Side-chain swaps in a minibinder against Protein SprT-like from Bacillales

Target sequence: MTVKGTNLSVEDLQSLTESLSVQWFQKPFLHDAVYNSRLQTTGGRYMLSDHSIQVNPRVEQIYGMEEMEGVLKHELCHYHLHIEGRGYKHGDRDFKDLLLKTDSPRFCKPLKNRKTSIRKIRIYICTNCGLQYNRKRRVDTKRFRCGKCHGSLKEA

Starting minibinder: QRPYNAMAELDDYQRQLVRRLFANFIFDSQAEADAAFEEVFHGELSARQRRWLFRNLGGPLREALLRQ

Co-folded model of the target and the binder:
């Protein structure tokens, strides 16, 4: 629960990220940690282009500091491996090993799409193959068909 | 000879990331799904994989009659 959407200052976010890097990785974090309120689906993101760590401010607001620290540790795993020229992607063994070594979470707790939390989810079913389509907006079933078998759709 | 399956090309962790993404978010278009893939993955998914994943997990629709 957030009272006023208060987050750590950018300066305190930076200091926290640097502290976690030393504590858990025994290496300095030398780039920027910043908020990005435009992140929709992830709690944080390591940016390959400038080596920054971007944090979704909703993580602290919804789940608190412990979850945000987990997000920062996760992104620090990407950061340190990438800087060092090692396997830094989710599918790389080095990345998975570093998560375990540093007790960093594989996943952030779910961030909900605010639009879908208050609106009805529409369900369409292909009348031929039974495939289900979940949508936020109405589908014009006169224009669109099942993408798998081209059958007609009906709203459930 | 087996049909293409992008999930089979992913490891278990990557599969879990994909499943969680489609369990928690609804995408109305390939473009919306691609933006989510960009946020979650670091260039780990090919365009072929992203199209397959949305088509099979997000349910892309096909236009009827517009190309006739």
């Amino acid at each position: 629960m957030t009272v006023k959407g208060t987050n750590l200052s950018v300066e305190d976010l930076q200091s926290l990220t640097e502290s976690l890097s030393v504590q858990w990785f025994q290496k300095p974090f030398l780039h920027d940690a910043v908020y990005n309120s435009r992140l929709q689906t992830t709690g944080g993101r390591y940016m390959l282009s400038d080596h920054s760590i971007q944090v979704n401010p909703r993580v602290e607001q919804i789940y608190g500091m412990e979850e945000m620290e987990g997000v920062l540790k996760h992104e620090l795993c990407h950061y340190h491996l990438h800087i060092e020229g090692r396997g830094y992607k989710h599918g790389d063994r080095d990345f998975k090993d570093l998560l375990l070594k540093t007790d960093s979470p594989r996943f952030c707790k779910p961030l909900k799409n605010r639009k879908t939390s208050i609106r009805k989810i529409r369900i369409y079913i292909c009348t031929n193959c039974g495939l289900q389509y979940n949508r936020k907006r109405r589908v014009d079933t006169k224009r669109f068909r099942c993408g798998k078998c081209h059958g007609s759709l009906k709203e459930a | 000879q087996r049909p293409y399956n992008a999930m089979a090309e992913l490891d278990d962790y990557q599969r879990q990331l994909v499943r969680r993404l489609f369990a928690n978010f609804i995408f109305d278009s390939q473009a919306e799904a691609d933006a989510a893939f960009e946020e979650v993955f670091h260039g780990e998914l090919s365009a072929r994989q992203r199209r397959w994943l949305f088509r099979n997990l997000g349910g892309p629709l096909r236009e009827a009659l517009l190309r006739q």

All structures and binding outcomes described here were computed, and none was measured.

1. R20I with H42I was predicted to bind better than the starting design. In the binder's first helix, I20 still touched target F107 but lost arginine's hydrogen bond to the C108 backbone. In a binder loop, I42 traded a hydrogen bond to the target's Y46 backbone for packing against Y46, Y88 and K89, while keeping L48 and H78. A hydrophobic side chain plausibly suited this aromatic-rich patch, though neither swap was tested alone. This variant became the current lead.

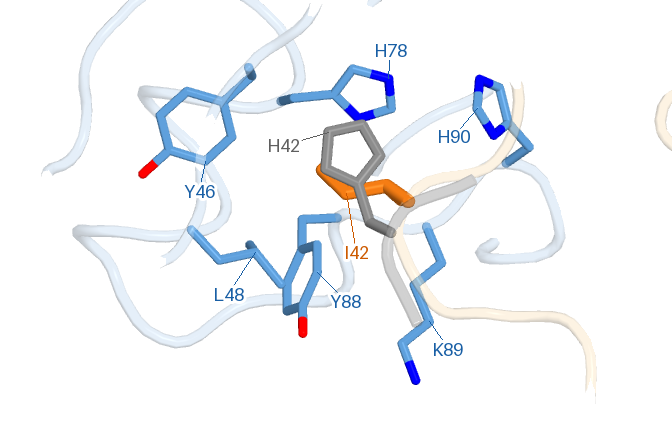
H42I beside target Y46, L48, H78, Y88 and K89, with the old side chain gray, the new one orange and target residues blue. Throughout, dashed lines are the polar contacts of just the one model drawn; the text follows the consensus of the predictions, so the two can differ.

2. F27Y with L61Q badly underperformed the current lead in silico. Binder loop residue F27 had only grazed target N134 and R135, while L61, in helix 4, had rested against target Y133, V139, F144 and L153. Both swaps added polarity, but the variant could not be placed reliably, leaving the cause open.

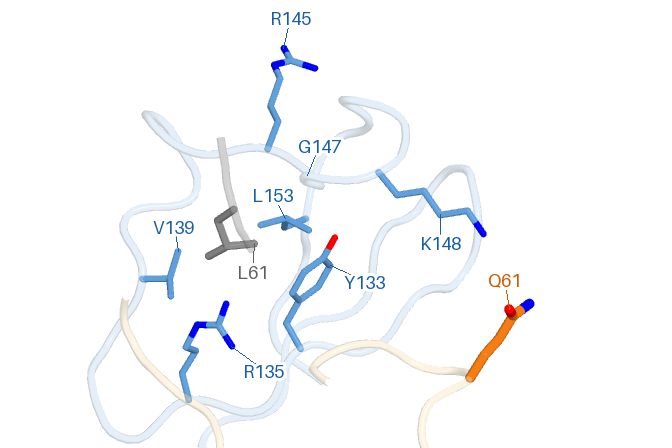
L61Q overlaid on the earlier pose, near target Y133, V139 and L153.

3. A23E with I42H was predicted to diminish binding sharply. Binder A23, in helix 1, had made no lasting target contact, and no dependable complex emerged. Losing isoleucine's fit against target Y46, Y88 and K89 was a likely contributor, although the new charge at 23 may also have mattered.

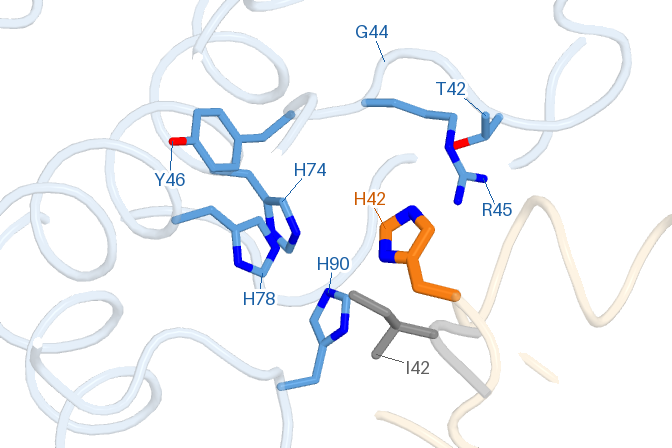
I42H among target R45, Y46, H74, H78 and H90.

4. F41E with L61M was predicted to bind far worse, and its position on the target was uncertain. Methionine kept binder position 61 hydrophobic, whereas glutamate put a charge in place of a loop aromatic. F41 had only brushed target H90, so any larger role may have been in supporting the binder's own shape.

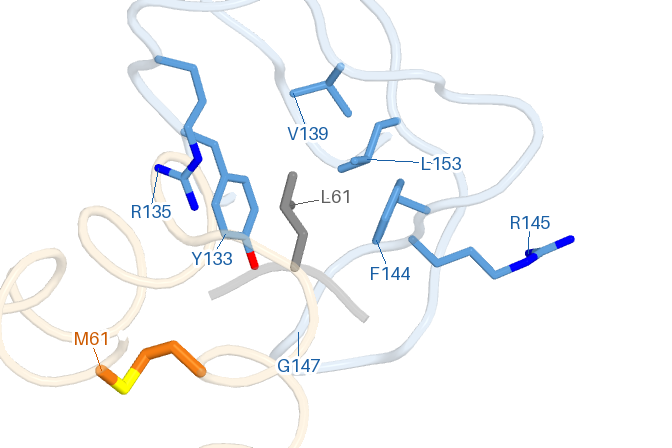
L61M superimposed on the earlier pose, with target Y133, V139, F144 and L153.

5. Y13W with L61V was predicted to destabilize the complex severely. Binder Y13, in helix 1, had nestled among target H90, F95, K96, L99, R106 and F107 and hydrogen-bonded to the R106 backbone. Tryptophan is bulkier and lacks the hydroxyl, so it may have fitted poorly, but there was no trustworthy structure to check, and L61V could have contributed.

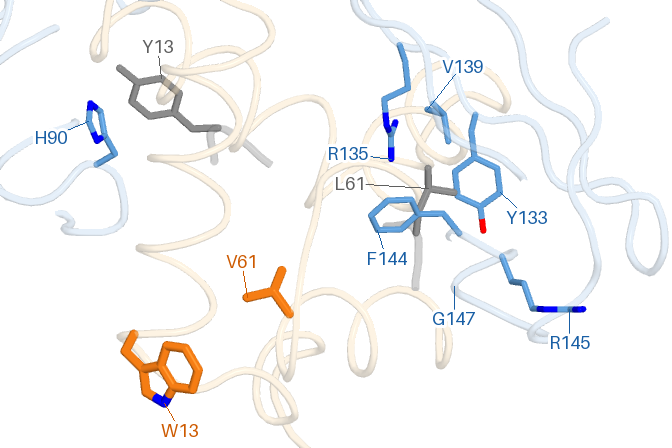
Y13W and L61V laid onto the earlier pose, with target H90, Y133, V139 and F144.

6. F22Q with L61M underperformed in silico. Binder M61 kept leucine's partners and added target Y124 and R135, while position 22, in helix 1, had no steady target contact before or after. Elsewhere, binder D28 gained packing against target R137, but binder E38 and V40 lost touch with target R45 and T41. Since L61M also appeared in variant 4, the steeper drop there probably involved F41E.

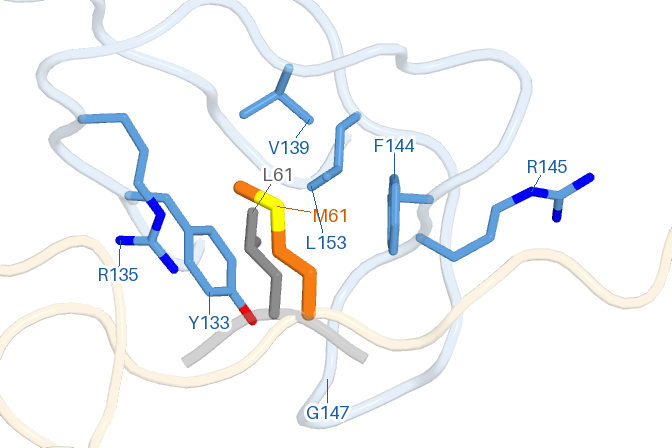
L61M next to target Y133, R135, V139, F144 and L153.

7. E39W with G59E was predicted to bind much worse, with no reliable binding arrangement. Binder E39, in helix 2, had hydrogen-bonded to target T41 and to the Q40 and T41 backbone, a carboxylate's job that tryptophan is poorly equipped for. Binder G59 had formed a backbone hydrogen bond with target R135, which a side chain in that loop might have disturbed.

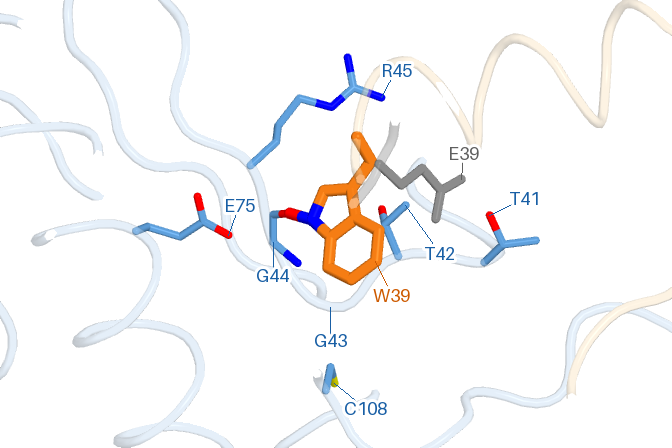
E39W near target T41, T42, G44 and R45.

8. I20V with R62A was predicted to diminish binding greatly. The shorter V20 no longer reached target F107. In binder helix 4, A62 lost the hydrogen bonds R62 had made to the backbone of target R145 and G147, and binder V40 also slipped off target T41. Either truncation could have driven the decline.

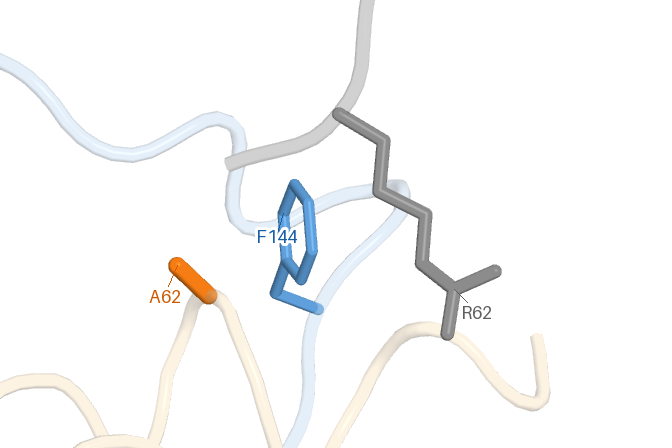
R62A near target F144, with the old binder laid onto the new pose.

9. Q14P with L61E outperformed the current lead in silico. In binder helix 1, P14 kept the contact with target G91 and added H90, perhaps because its compact ring sat well against that loop. Binder D11 also reached G91, while binder E44 lost its hydrogen bond there. E61 gave up leucine's whole hydrophobic patch, so that contact appeared dispensable, at least alongside P14. Neither swap could be credited alone, and both joined I20 and I42 in the current lead.

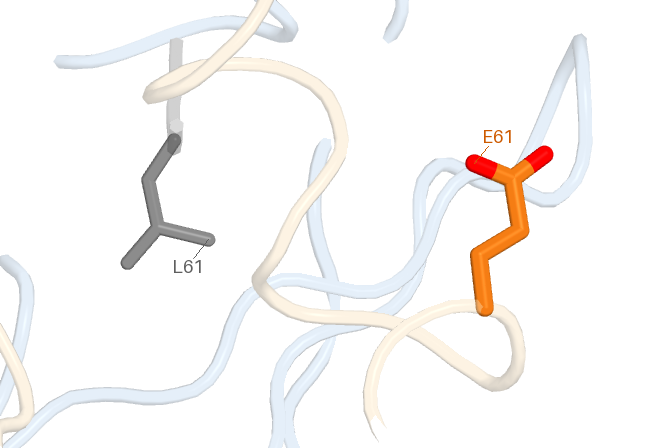
L61E, with the old binder laid onto the new pose and no target residue close enough to draw.

10. E39Q with F54Y was predicted to bind far worse than this new lead, and no clear pose was found. Glutamine kept the size of binder E39 but removed its charge, possibly weakening the hydrogen bonds to target Q40 and T41. The other swap added a hydroxyl to binder F54, in helix 3, which had leaned on target R135.

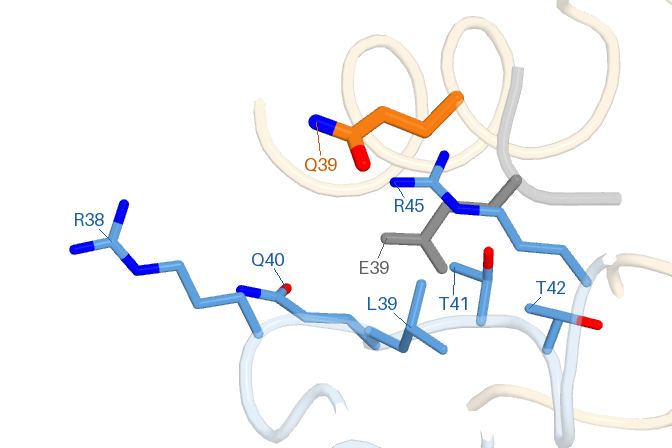
E39Q overlaid on the earlier pose, beside target L39, Q40, T41 and T42.

11. F25I with F27G underperformed by a wide margin in silico. Binder F25 had lain against target Q40 and T41, with F27 at the fringe of the interface. Removing both rings and adding a flexible glycine may have loosened this binder loop, though the modelled complex was too uncertain to tell.

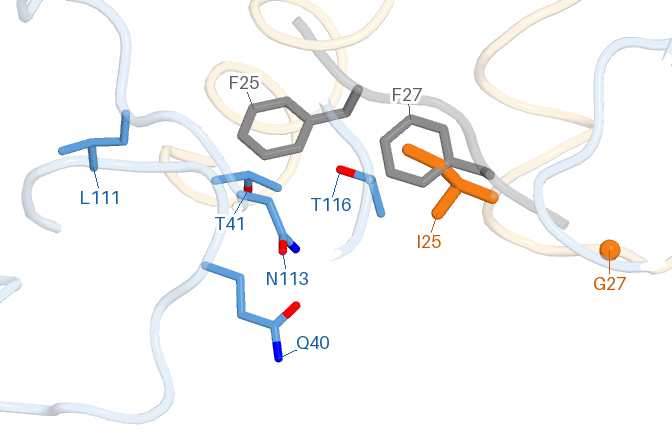
F25I and F27G placed on the earlier pose, with target Q40, T41, L111 and N113.

12. Y13F with E39K was predicted to destabilize the complex strongly, leaving no credible placement. Phenylalanine lacked the hydroxyl that had presumably linked binder Y13 to the target's R106 backbone. Lysine reversed the charge facing target Q40 and T41 and could not accept hydrogen bonds as glutamate had.

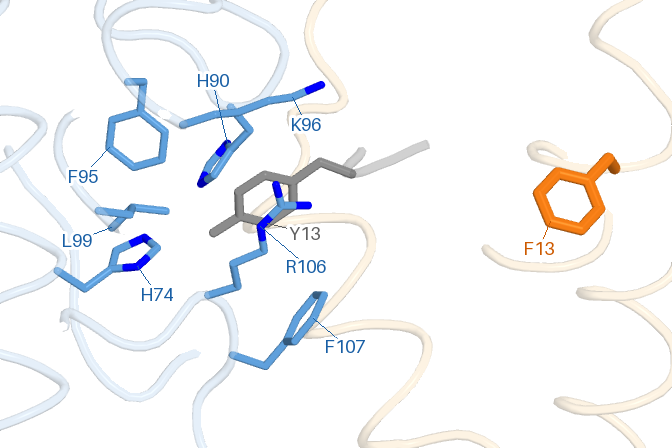
Y13F on the earlier pose, among target H90, F95, K96, L99, R106 and F107.

13. E39P with P60K was predicted to diminish binding steeply. Proline removed the binder's carboxylate at 39 and may have distorted helix 2, while lysine replaced a helix 4 proline that had touched target Q132. The new contacts could not be established.

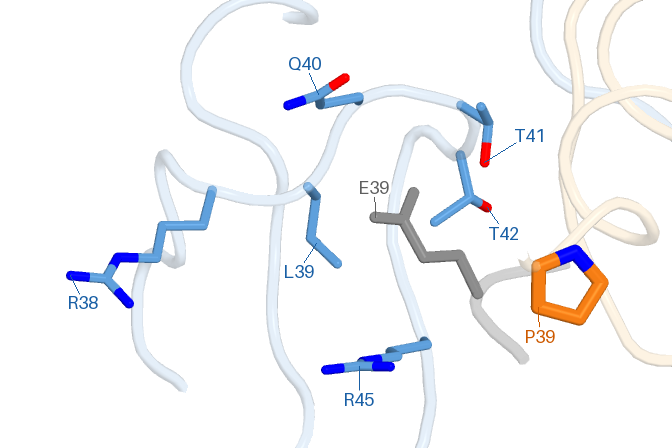
E39P superimposed on the earlier pose, near target L39, Q40, T41 and T42.

14. I20R with I42H, restoring both starting residues, was predicted to bind much worse. The isoleucines had covered target F107 and the patch around Y46 and Y88, and without them the binder found no convincing position. This agreed with variant 1, again without separating the two swaps.

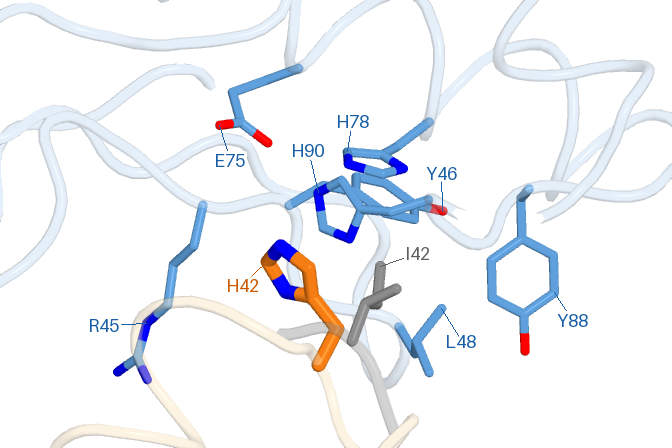
I42H laid onto the earlier pose, with target Y46, L48, H78 and Y88.

15. E32P with E39S heavily underperformed in silico, and its docking was unresolved. Both swaps removed acids from binder helix 2. E32 had formed a salt bridge with target K136, and serine was probably too short to replace E39's hydrogen bonds to target Q40 and T41.

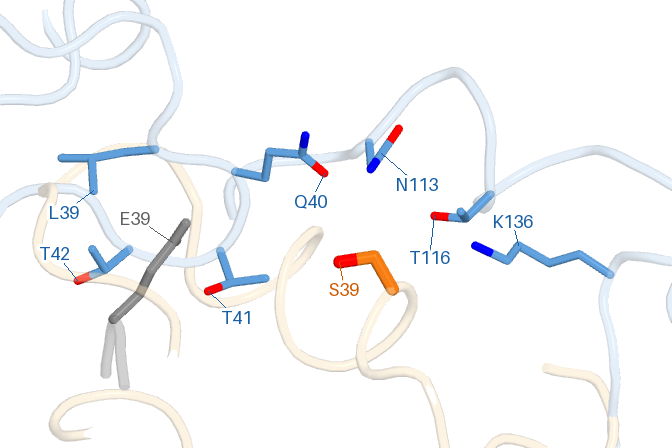
E39S overlaid on the earlier pose, with target Q40, T41, T42 and K136.

16. F27S with E39I was predicted to destabilize the complex greatly, giving no dependable structure. Isoleucine offered no side-chain hydrogen bonds to target Q40 and T41. Binder F27 had again been replaced in a variant that fell sharply, though its faint target contacts did not explain that pattern.

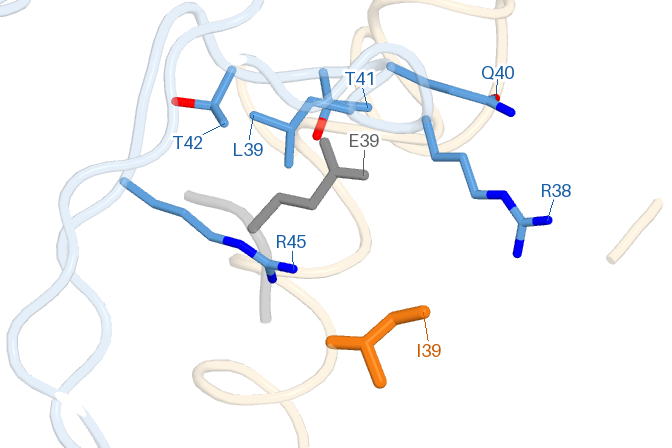
E39I on the earlier pose, beside target L39, Q40, T41 and T42.

17. L17F with D28M was predicted to bind far worse, and its pose remained uncertain. Binder L17, in helix 1, had fitted against target H90 and F107, where a ring may have been too large. In the binder loop, D28 had hydrogen-bonded to the backbone of target K136 and R137, and methionine removed an acid from beside that basic stretch.

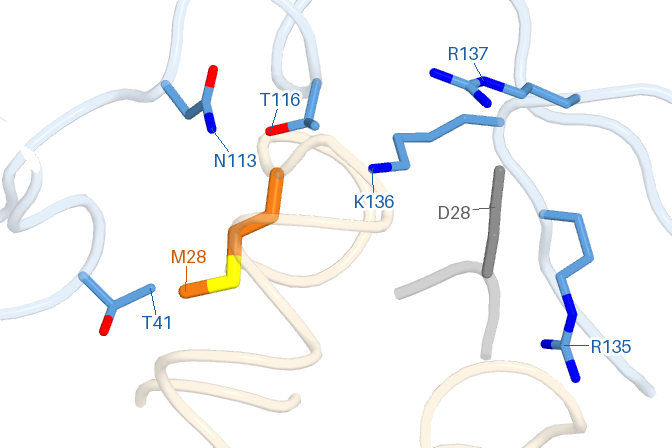
D28M placed on the earlier pose, near target R135, K136 and R137.

The best design overall was variant 9, which carried Q14P, R20I, H42I and L61E. It was predicted to bind better than the start, with a confidently modelled interface.

Final sequence: QRPYNAMAELDDYPRQLVRILFANFIFDSQAEADAAFEEVFIGELSARQRRWLFRNLGGPEREALLRQ

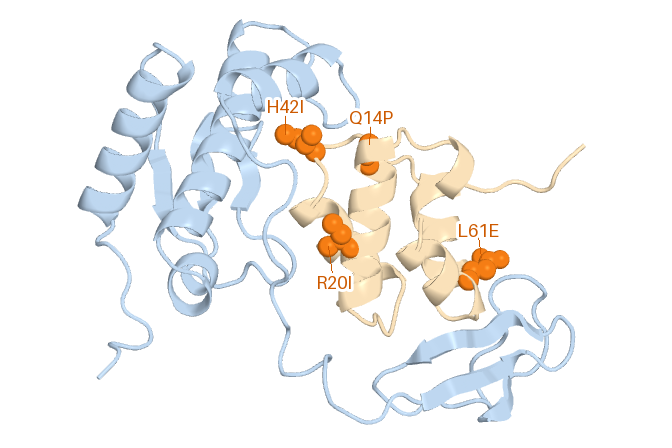
The whole final complex, with the target pale blue, the binder pale orange and the side chains that differ from the start as orange spheres.

Because swaps always came in pairs, the preferences of single positions are inferences. On binder helix 1, the predictions favored tyrosine at 13 for the target pocket around F95 and R106, proline at 14 against H90 and G91, and aliphatic side chains at 17 and 20 long enough to reach F107. They also favored isoleucine over histidine at binder position 42, facing target Y46, L48, H78 and Y88.

The favored polar anchors on the binder were acidic: E39 for target Q40 and T41, and D28 and E32 for the basic stretch around target K136. Binder position 61 did not need to be hydrophobic in the best design. The predictions argued against replacing binder E39, even with glutamine, and for caution in changing Y13, F25, R62 or the phenylalanines with little target contact, F22, F27 and F41.